The target was a NUDIX domain-containing protein from Laceyella.

Target sequence: MVFGDSKTCSFVVVGVHVLAVNEKGQVLLKQNGDRWEVPGSLLELGEELEDAARRGFFEETGLVMGSMRLVGVFSGKKYLFQFDDEQAYLVTAVYATSEIYGDFLEANRIQYFNLSQIPTVTEKTHLDFIERLRKQSLPGVCQ

Starting nanobody, numbered sequentially rather than by an antibody scheme: EVQLVESGGGVVQPGGSLRLSCVASRITFPLGTVAWYRQTPGNQRDWLATIHTRGLTGYADSVKGRFTVSRDNAKNTVYLQMNSLRPEDTALYYCRDLNYDYWGQGTLVTVSS

Structure prediction before any mutation:
């Protein structure tokens, strides 16, 4: 979707992010360059948000998730990103899962972290996702 | 209420093959991302394979190269092709729609001479 009549070309994109939490309550992050990030992707045309989350998570980590729940939808000024002469406005749905299958694609770039020890060089907007999860006191899944 | 229905289980000799099918109990319910699991008595259900709505697949190490998950969206059906079967593959096999967390009742596969 493109916002009208601005001299700068602006458009809205929809994203997804996945907070994968292991049995110890640790969240999975992926390293991109020097920064740690919550795995995610952009929504493709006609794709359901939950399917995009599964696809993005698998493509970034090699892991398959089972059930998931919505943590929240994030939007606003801190999600405006400048690209050359364009602006992208990200609206992102953040999901959590504790059902994780498979093996990492790049084990040295993917790590679980305690919620109290998130690396200081983590992507700033993703810290909001992690904090929202922290406040919700994610329940364990007993099977 | 929607239930998934597995079919295609049976008795087969070691080295044999079976093809399992997974459908929804209601013709109008489109299957989402579907996963296959199996369970032996006294054990947890083990994840085997998943197929996303757009065809992307993932497999457990125990079945890679022997099992293939596929889907036919026109028939609203997901399949599990099981080749080179072994006695340790004997189990109750379930499909699960991960988008809605619906399960089937299971279909029994027995691998024995």
């Amino acid at each position: 979707m493109v916002f009208g009549d601005s001299k700068t070309c602006s458009f809205v994109v929809v994203g997804v992010h996945v907070l994968a939490v292991n049995e110890k309550g640790q969240v999975l992050l992926k390293q991109n360059g020097d920064r740690w990030e919550v795995p995610g992707s952009l929504l493709e045309l006609g794709e359901e948000l939950e399917d995009a989350a599964r696809r993005g998570f698998f493509e970034e980590t090699g892991l398959v998730m089972g059930s998931m729940r919505l943590v929240g939808v994030f939007s606003g000024k801190k999600y405006l990103f400048q690209f050359d002469d364009e602006q992208a406005y990200l609206v992102t749905a953040v999901y959590a899962t504790s059902e994780i299958y498979g093996d990492f694609l790049e084990a040295n770039r993917i790590q679980y972290f305690n919620l109290s020890q998130i690396p200081t060089v983590t992507e700033k907007t993703h810290l909001d996702f992690i904090e929202r999860l922290r406040k919700q006191s994610l329940p364990g899944v007993c099977q | 209420e929607v239930q998934l229905v597995e079919s295609g289980g049976g008795v087969v000799q070691p080295g044999g093959s079976l093809r399992l099918s997974c459908v929804a109990s209601r013709i109008t319910f489109p299957l989402g991302t579907v996963a296959w699991y199996r369970q032996t008595p006294g054990n947890q259900r083990d994840w085997l394979a998943t197929i996303h709505t757009r065809g992307l697949t993932g497999y457990a190490d125990s079945v890679k190269g022997r099992f293939t998950v596929s889907r036919d969206n026109a028939k609203n059906t997901v399949y599990l092709q099981m080749n080179s079967l072994r006695p340790e593959d004997t189990a109750l096999y379930y499909c699960r729609d991960l988008n809605y967390d619906y399960w089937g009742q299971g279909t029994l596969v027995t691998v024995s001479s």

Every gain, loss and tie described here, like every structure, was computed rather than measured.

## Step 1: Gly58 to Leu

Binder Gly58 in CDR2, which only grazed target Val64, was changed to Leu. Predicted affinity fell, and the starting design remained the reference. The leucine lay against target Phe58 and Val64, so contacts alone did not explain the loss; it may have been too bulky for the space.

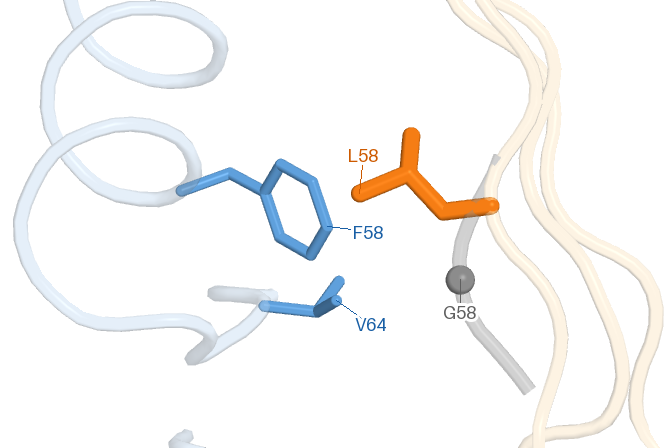
Binder Gly58 to Leu beside target Phe58 and Val64, with the old residue gray, the new one orange and the target's residues blue. Dashes in these pictures mark polar contacts in a single prediction; a bond that most other predictions lack is treated as absent in the text.

## Step 2: Gly58 to Ala

The same glycine, at the edge of target Val64, became Ala. This design was predicted to bind better and became the reference. The new methyl group met target Phe58, probably filling a small hydrophobic gap that could not comfortably hold leucine.

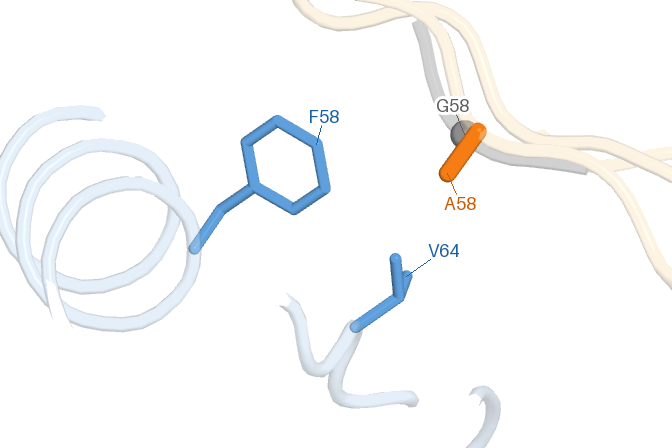
Binder Gly58 to Ala, with target Phe58 and Val64.

## Step 3: Asn99 to Gln

In CDR3, binder Asn99, hydrogen-bonded to target Asp51 and Arg54, was lengthened to Gln. Predicted affinity held about level, and Asn was kept. The glutamine bonded to target Glu48 instead, while binder Trp47 and Leu56 gained contacts with target Gly102 and Phe58, respectively. These gains may have offset the lost bonds.

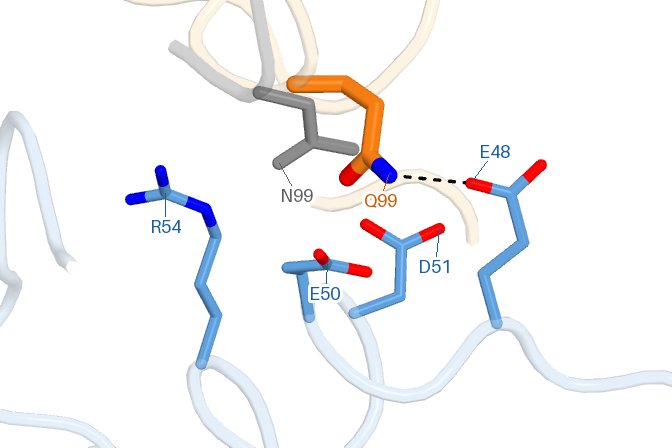
Binder Asn99 to Gln, with target Glu48, Glu50, Asp51 and Arg54.

## Step 4: Arg96 to Asn

Binder Arg96 in CDR3, which formed a salt bridge with target Glu99, was replaced by Asn. Predicted affinity fell sharply, and the reference stood. The complex could not be modelled with confidence, leaving the new contacts unknown. A short, neutral side chain presumably could not replace the charge pair.

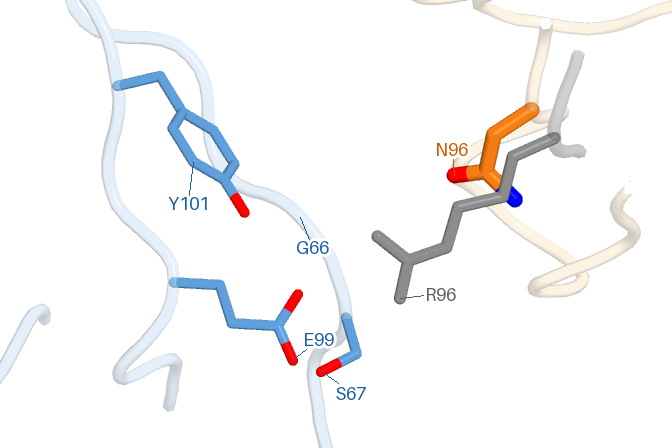
Binder Arg96 to Asn, with target Gly66, Ser67, Glu99 and Tyr101.

## Step 5: Thr33 to Phe

Binder Thr33 in CDR1 hydrogen-bonded to target Asp51 and rested against target Arg54. With Phe there, the design was predicted to bind worse and was dropped. The ring touched target Arg54 and Arg55 but offered no hydrogen bond, and binder His52 lost hold of target Asp51 and Arg55. This disruption apparently outweighed contacts gained elsewhere.

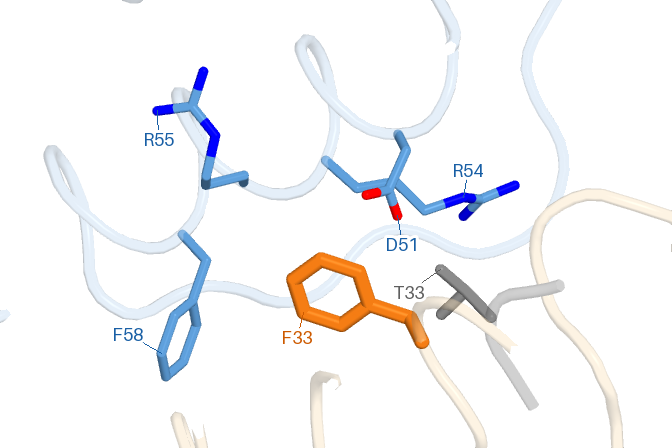
Binder Thr33 to Phe, with target Asp51, Arg54, Arg55 and Phe58.

## Step 6: Thr33 to His

His was next to replace binder Thr33 beside target Asp51 and Arg54. Predicted affinity fell steeply, so Thr stayed. The histidine kept both partners, including the bond to Asp51, but binder His52 and Thr53 lost their own hydrogen bonds to that aspartate. Both rings tried here seemed to crowd the neighbouring CDR2.

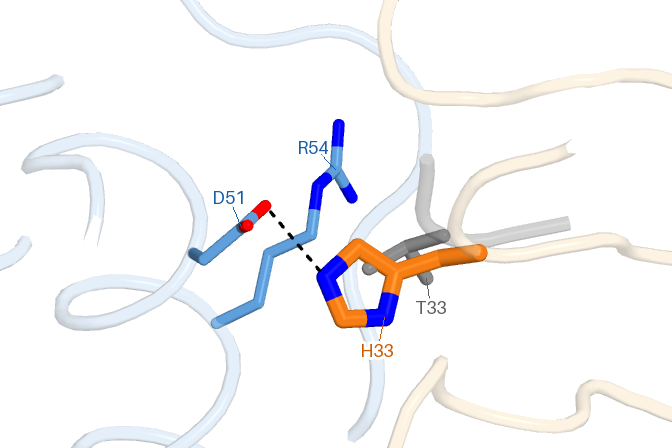
Binder Thr33 to His, with target Asp51 and Arg54.

## Step 7: His52 to Tyr

Binder His52 in CDR2, which bonded to the backbone of target Asp51 and leaned on that residue and target Arg55, became Tyr. Predicted binding was essentially unchanged, and the substitution was not kept. Tyrosine lay against target Arg54, Arg55 and Phe58, while binder Leu56 left Arg55. The new packing may only have repaid what was lost.

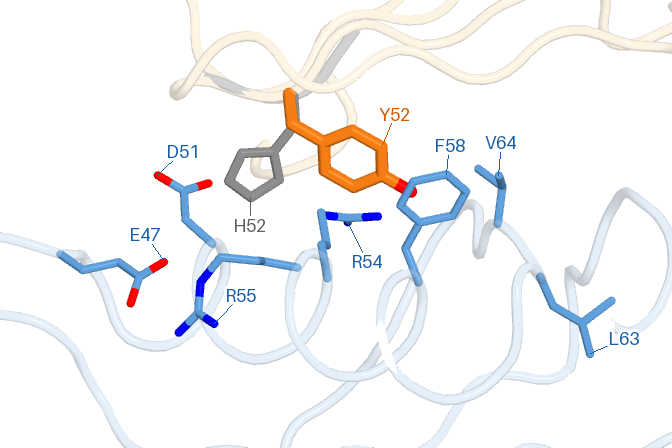
Binder His52 to Tyr, with target residues including Asp51, Arg54, Arg55 and Phe58.

## Step 8: Arg54 to Tyr

The binder's own Arg54, in CDR2, formed salt bridges with target Glu44 and Glu47 and bonded to the backbone of target Leu45. On substitution with Tyr, predicted affinity fell, and Arg was retained. Tyrosine turned to target Arg55, bonding to its backbone, and binder His52 lost its contacts with target Asp51 and Arg55. That disturbance, perhaps with the lost charge pairing, was the likely cost.

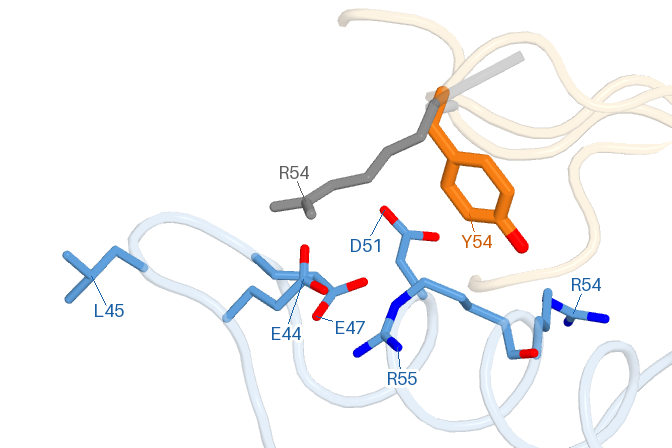
Binder Arg54 to Tyr, with target residues including Glu44, Leu45, Glu47 and Arg55.

## Step 9: His52 to Asn

Binder His52, in contact with target Asp51 and Arg55, was changed to Asn. The variant was predicted to bind far worse and was discarded. Asparagine found no lasting partner, and binder Thr53 lost its packing against target Asp51 as binder Asn99 lost its bond to it. A ring at position 52 probably helped seat the surrounding loops.

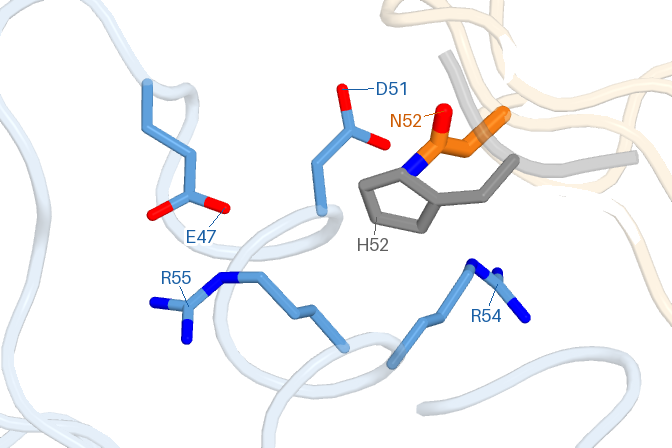
Binder His52 to Asn, with target Glu47, Asp51, Arg54 and Arg55.

## Step 10: Leu56 to Ala

Binder Leu56 in CDR2, which rested on target Arg55, was shortened to Ala. Predicted affinity fell, leaving the reference as it was. Alanine made no stable contact, binder Thr53 no longer packed against target Asp51, and binder Arg54 lost its bond to target Leu45. Leucine's reach appeared to steady CDR2 on the target helix.

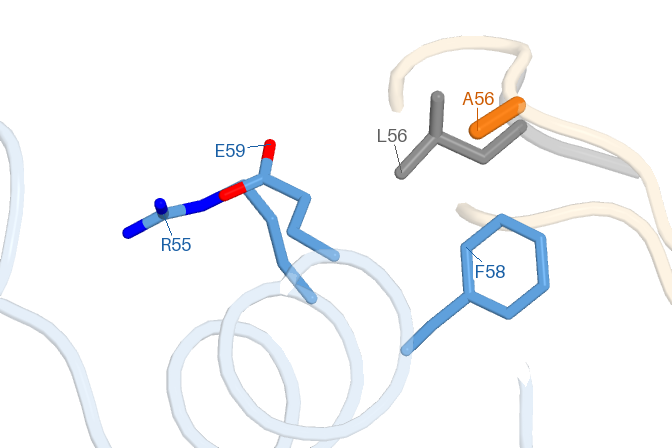
Binder Leu56 to Ala, with target Arg55, Phe58 and Glu59.

## Step 11: His52 to Phe

Phe took the place of binder His52 against target Asp51 and Arg55. Predicted affinity rose, and the design carrying Phe52 and Ala58 became the reference. The ring lay on target Arg54, Arg55 and Phe58, and binder Leu56 shifted from target Arg55 to Phe58. The arginine stems and the aromatic ring probably formed a largely nonpolar patch. Tyrosine had reached the same residues without benefit, suggesting that its hydroxyl carried a steric or desolvation cost.

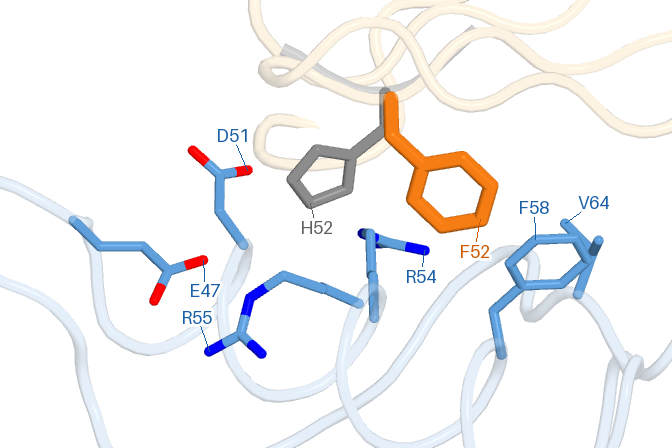
Binder His52 to Phe, with target residues including Asp51, Arg54, Arg55 and Phe58.

## Step 12: Leu98 to Gln

Binder Leu98 in CDR3 touched target Arg54 and Gly66 and bonded to that arginine through its own backbone. Changing it to Gln left predicted affinity about the same, and Leu stayed. Glutamine preserved the arginine contacts and traded Gly66 for a bond to the backbone of target Met65. The position may have been tolerant because its bond to the arginine needed no side chain.

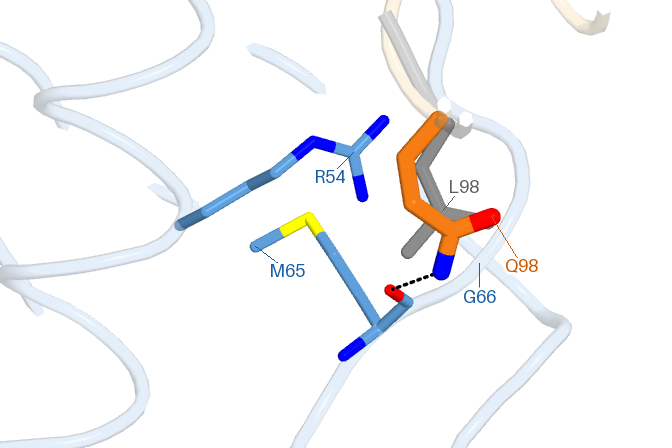
Binder Leu98 to Gln, with target Arg54, Met65 and Gly66.

## Step 13: Arg54 to His

Binder Arg54, paired only with target Glu44 in this reference, became His. The design was predicted to bind about equally well and was not adopted. Histidine rested against target Glu47 with no salt bridge, which suggested that the bridge was replaceable.

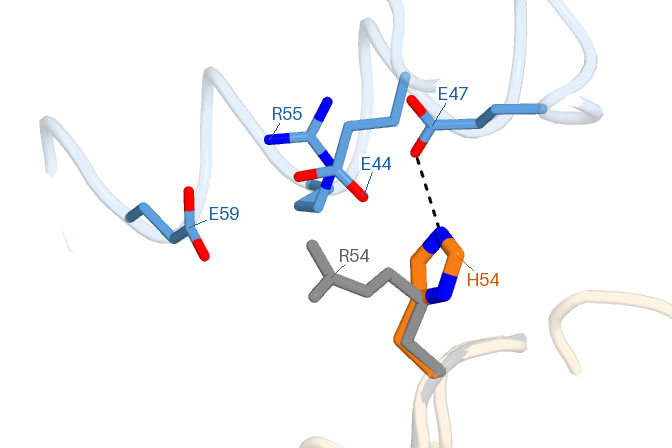
Binder Arg54 to His, with target Glu44, Glu47, Arg55 and Glu59.

## Step 14: Arg96 to Lys

Lys replaced binder Arg96, the salt-bridge partner of target Glu99. Predicted affinity fell, and Arg was kept. Lysine held no steady contact; binder Tyr37 also lost target Tyr101 and binder Leu98 lost target Gly66, despite gains in CDR1 and CDR2. Positive charge alone seemed insufficient without arginine's reach and broad guanidinium group.

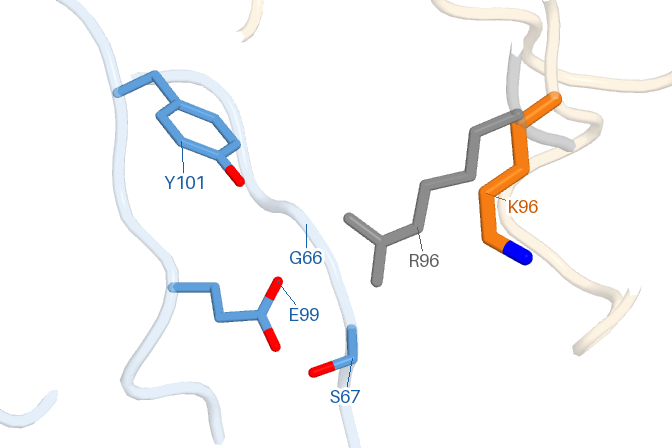
Binder Arg96 to Lys, with target Gly66, Ser67, Glu99 and Tyr101.

## Step 15: Arg96 to Tyr

Binder Arg96, still paired with target Glu99, was changed to Tyr. A large fall in predicted affinity ruled the substitution out. Tyrosine engaged nothing consistently, probably because a rigid, neutral ring could not reproduce the salt bridge.

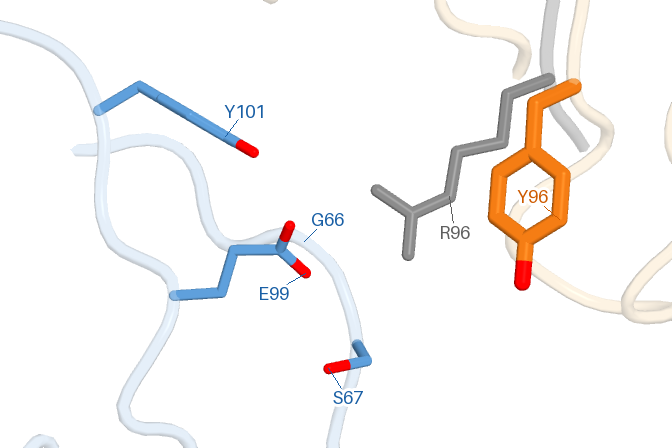
Binder Arg96 to Tyr, with target Gly66, Ser67, Glu99 and Tyr101.

## Step 16: Thr50 to Arg

Binder Thr50 in CDR2, which sat against target Val64, became Arg. The design was predicted to bind much worse, and Thr remained. No reliable arrangement of the complex emerged, so contacts gave no explanation. A long, charged side chain may not have fitted against the nonpolar valine.

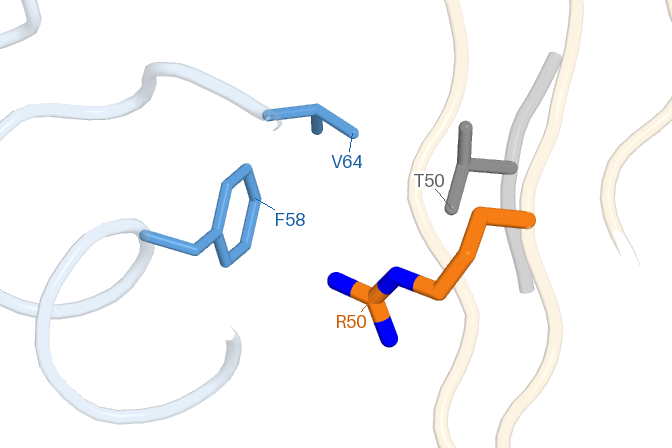
Binder Thr50 to Arg, with target Phe58 and Val64.

## Step 17: Arg54 to Lys

Binder Arg54, bridged to target Glu44, was exchanged for Lys. Predicted affinity barely moved, and the reference was retained. Lysine kept the salt bridge, and binder Arg96 gained a hydrogen bond to target Ser67. Unlike position 96, this site did not appear to depend on arginine's shape.

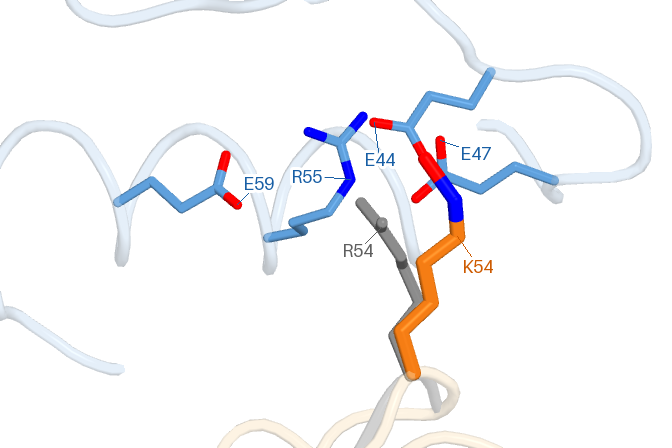
Binder Arg54 to Lys, with target Glu44, Glu47, Arg55 and Glu59.

## Step 18: Phe52 to Asp

Binder Phe52, lying on target Arg54, Arg55 and Phe58, was changed to Asp. Predicted affinity fell heavily, so Phe stayed. Despite the nearby arginines, aspartate made no persistent contact. Binder Thr53 also parted from target Asp51, and binder Asn99 lost its bond to target Arg54. The patch seemed to need a ring, and target Asp51 may have repelled the added charge.

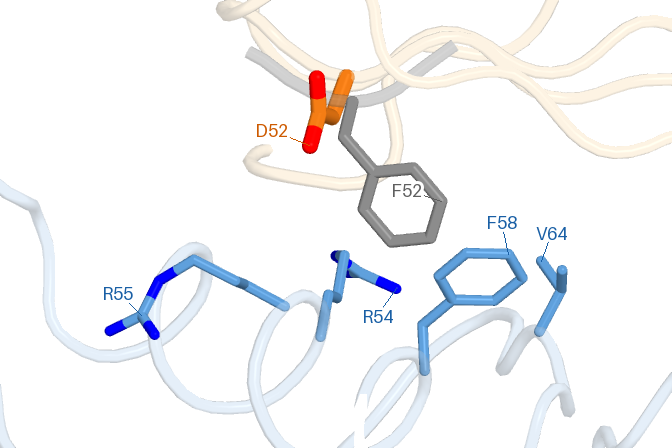
Binder Phe52 to Asp, with target Arg54, Arg55, Phe58 and Val64.

## The resulting design

The best design carried Gly58 to Ala and His52 to Phe. It was predicted to bind far better than the start, with a confidently modelled interface.

Final sequence: EVQLVESGGGVVQPGGSLRLSCVASRITFPLGTVAWYRQTPGNQRDWLATIFTRGLTAYADSVKGRFTVSRDNAKNTVYLQMNSLRPEDTALYYCRDLNYDYWGQGTLVTVSS

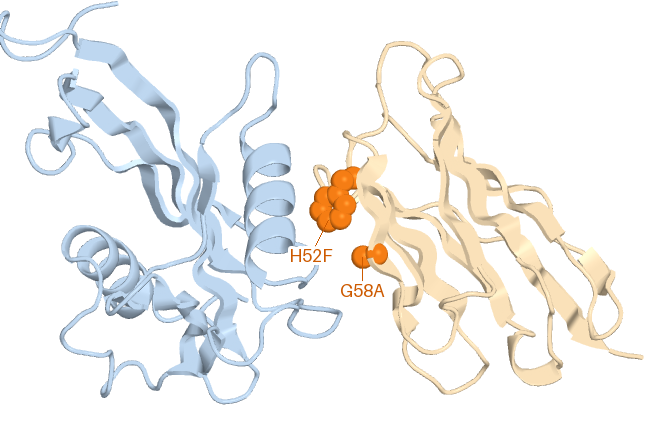
The final complex, with the target pale blue, the binder pale orange and the side chains of binder Phe52 and Ala58 as orange spheres.

## What the predictions favored

The predictions favored closely fitted nonpolar side chains around target Phe58 and Val64. At binder position 52, Phe did better than His or Tyr, and the small polar Asn and Asp did far worse. Binder position 58 preferred Ala to Gly or Leu, position 56 preferred Leu to Ala, and position 50 strongly preferred Thr to Arg.

Among polar contacts, they favored binder Arg96 opposite target Glu99, where even Lys fell short, and a compact Thr33 bonded to target Asp51. Binder Tyr37 and Trp47 met target Tyr101 but were not varied. There was more freedom at binder positions 98 and 99, which accepted Gln, and at 54, which accepted Lys or His. The changes to avoid, by these predictions, were replacing Arg96, trimming the side chains at 52 and 56, overfilling 50 or 58, and unsettling CDR2 with a ring at 33 or Tyr at 54.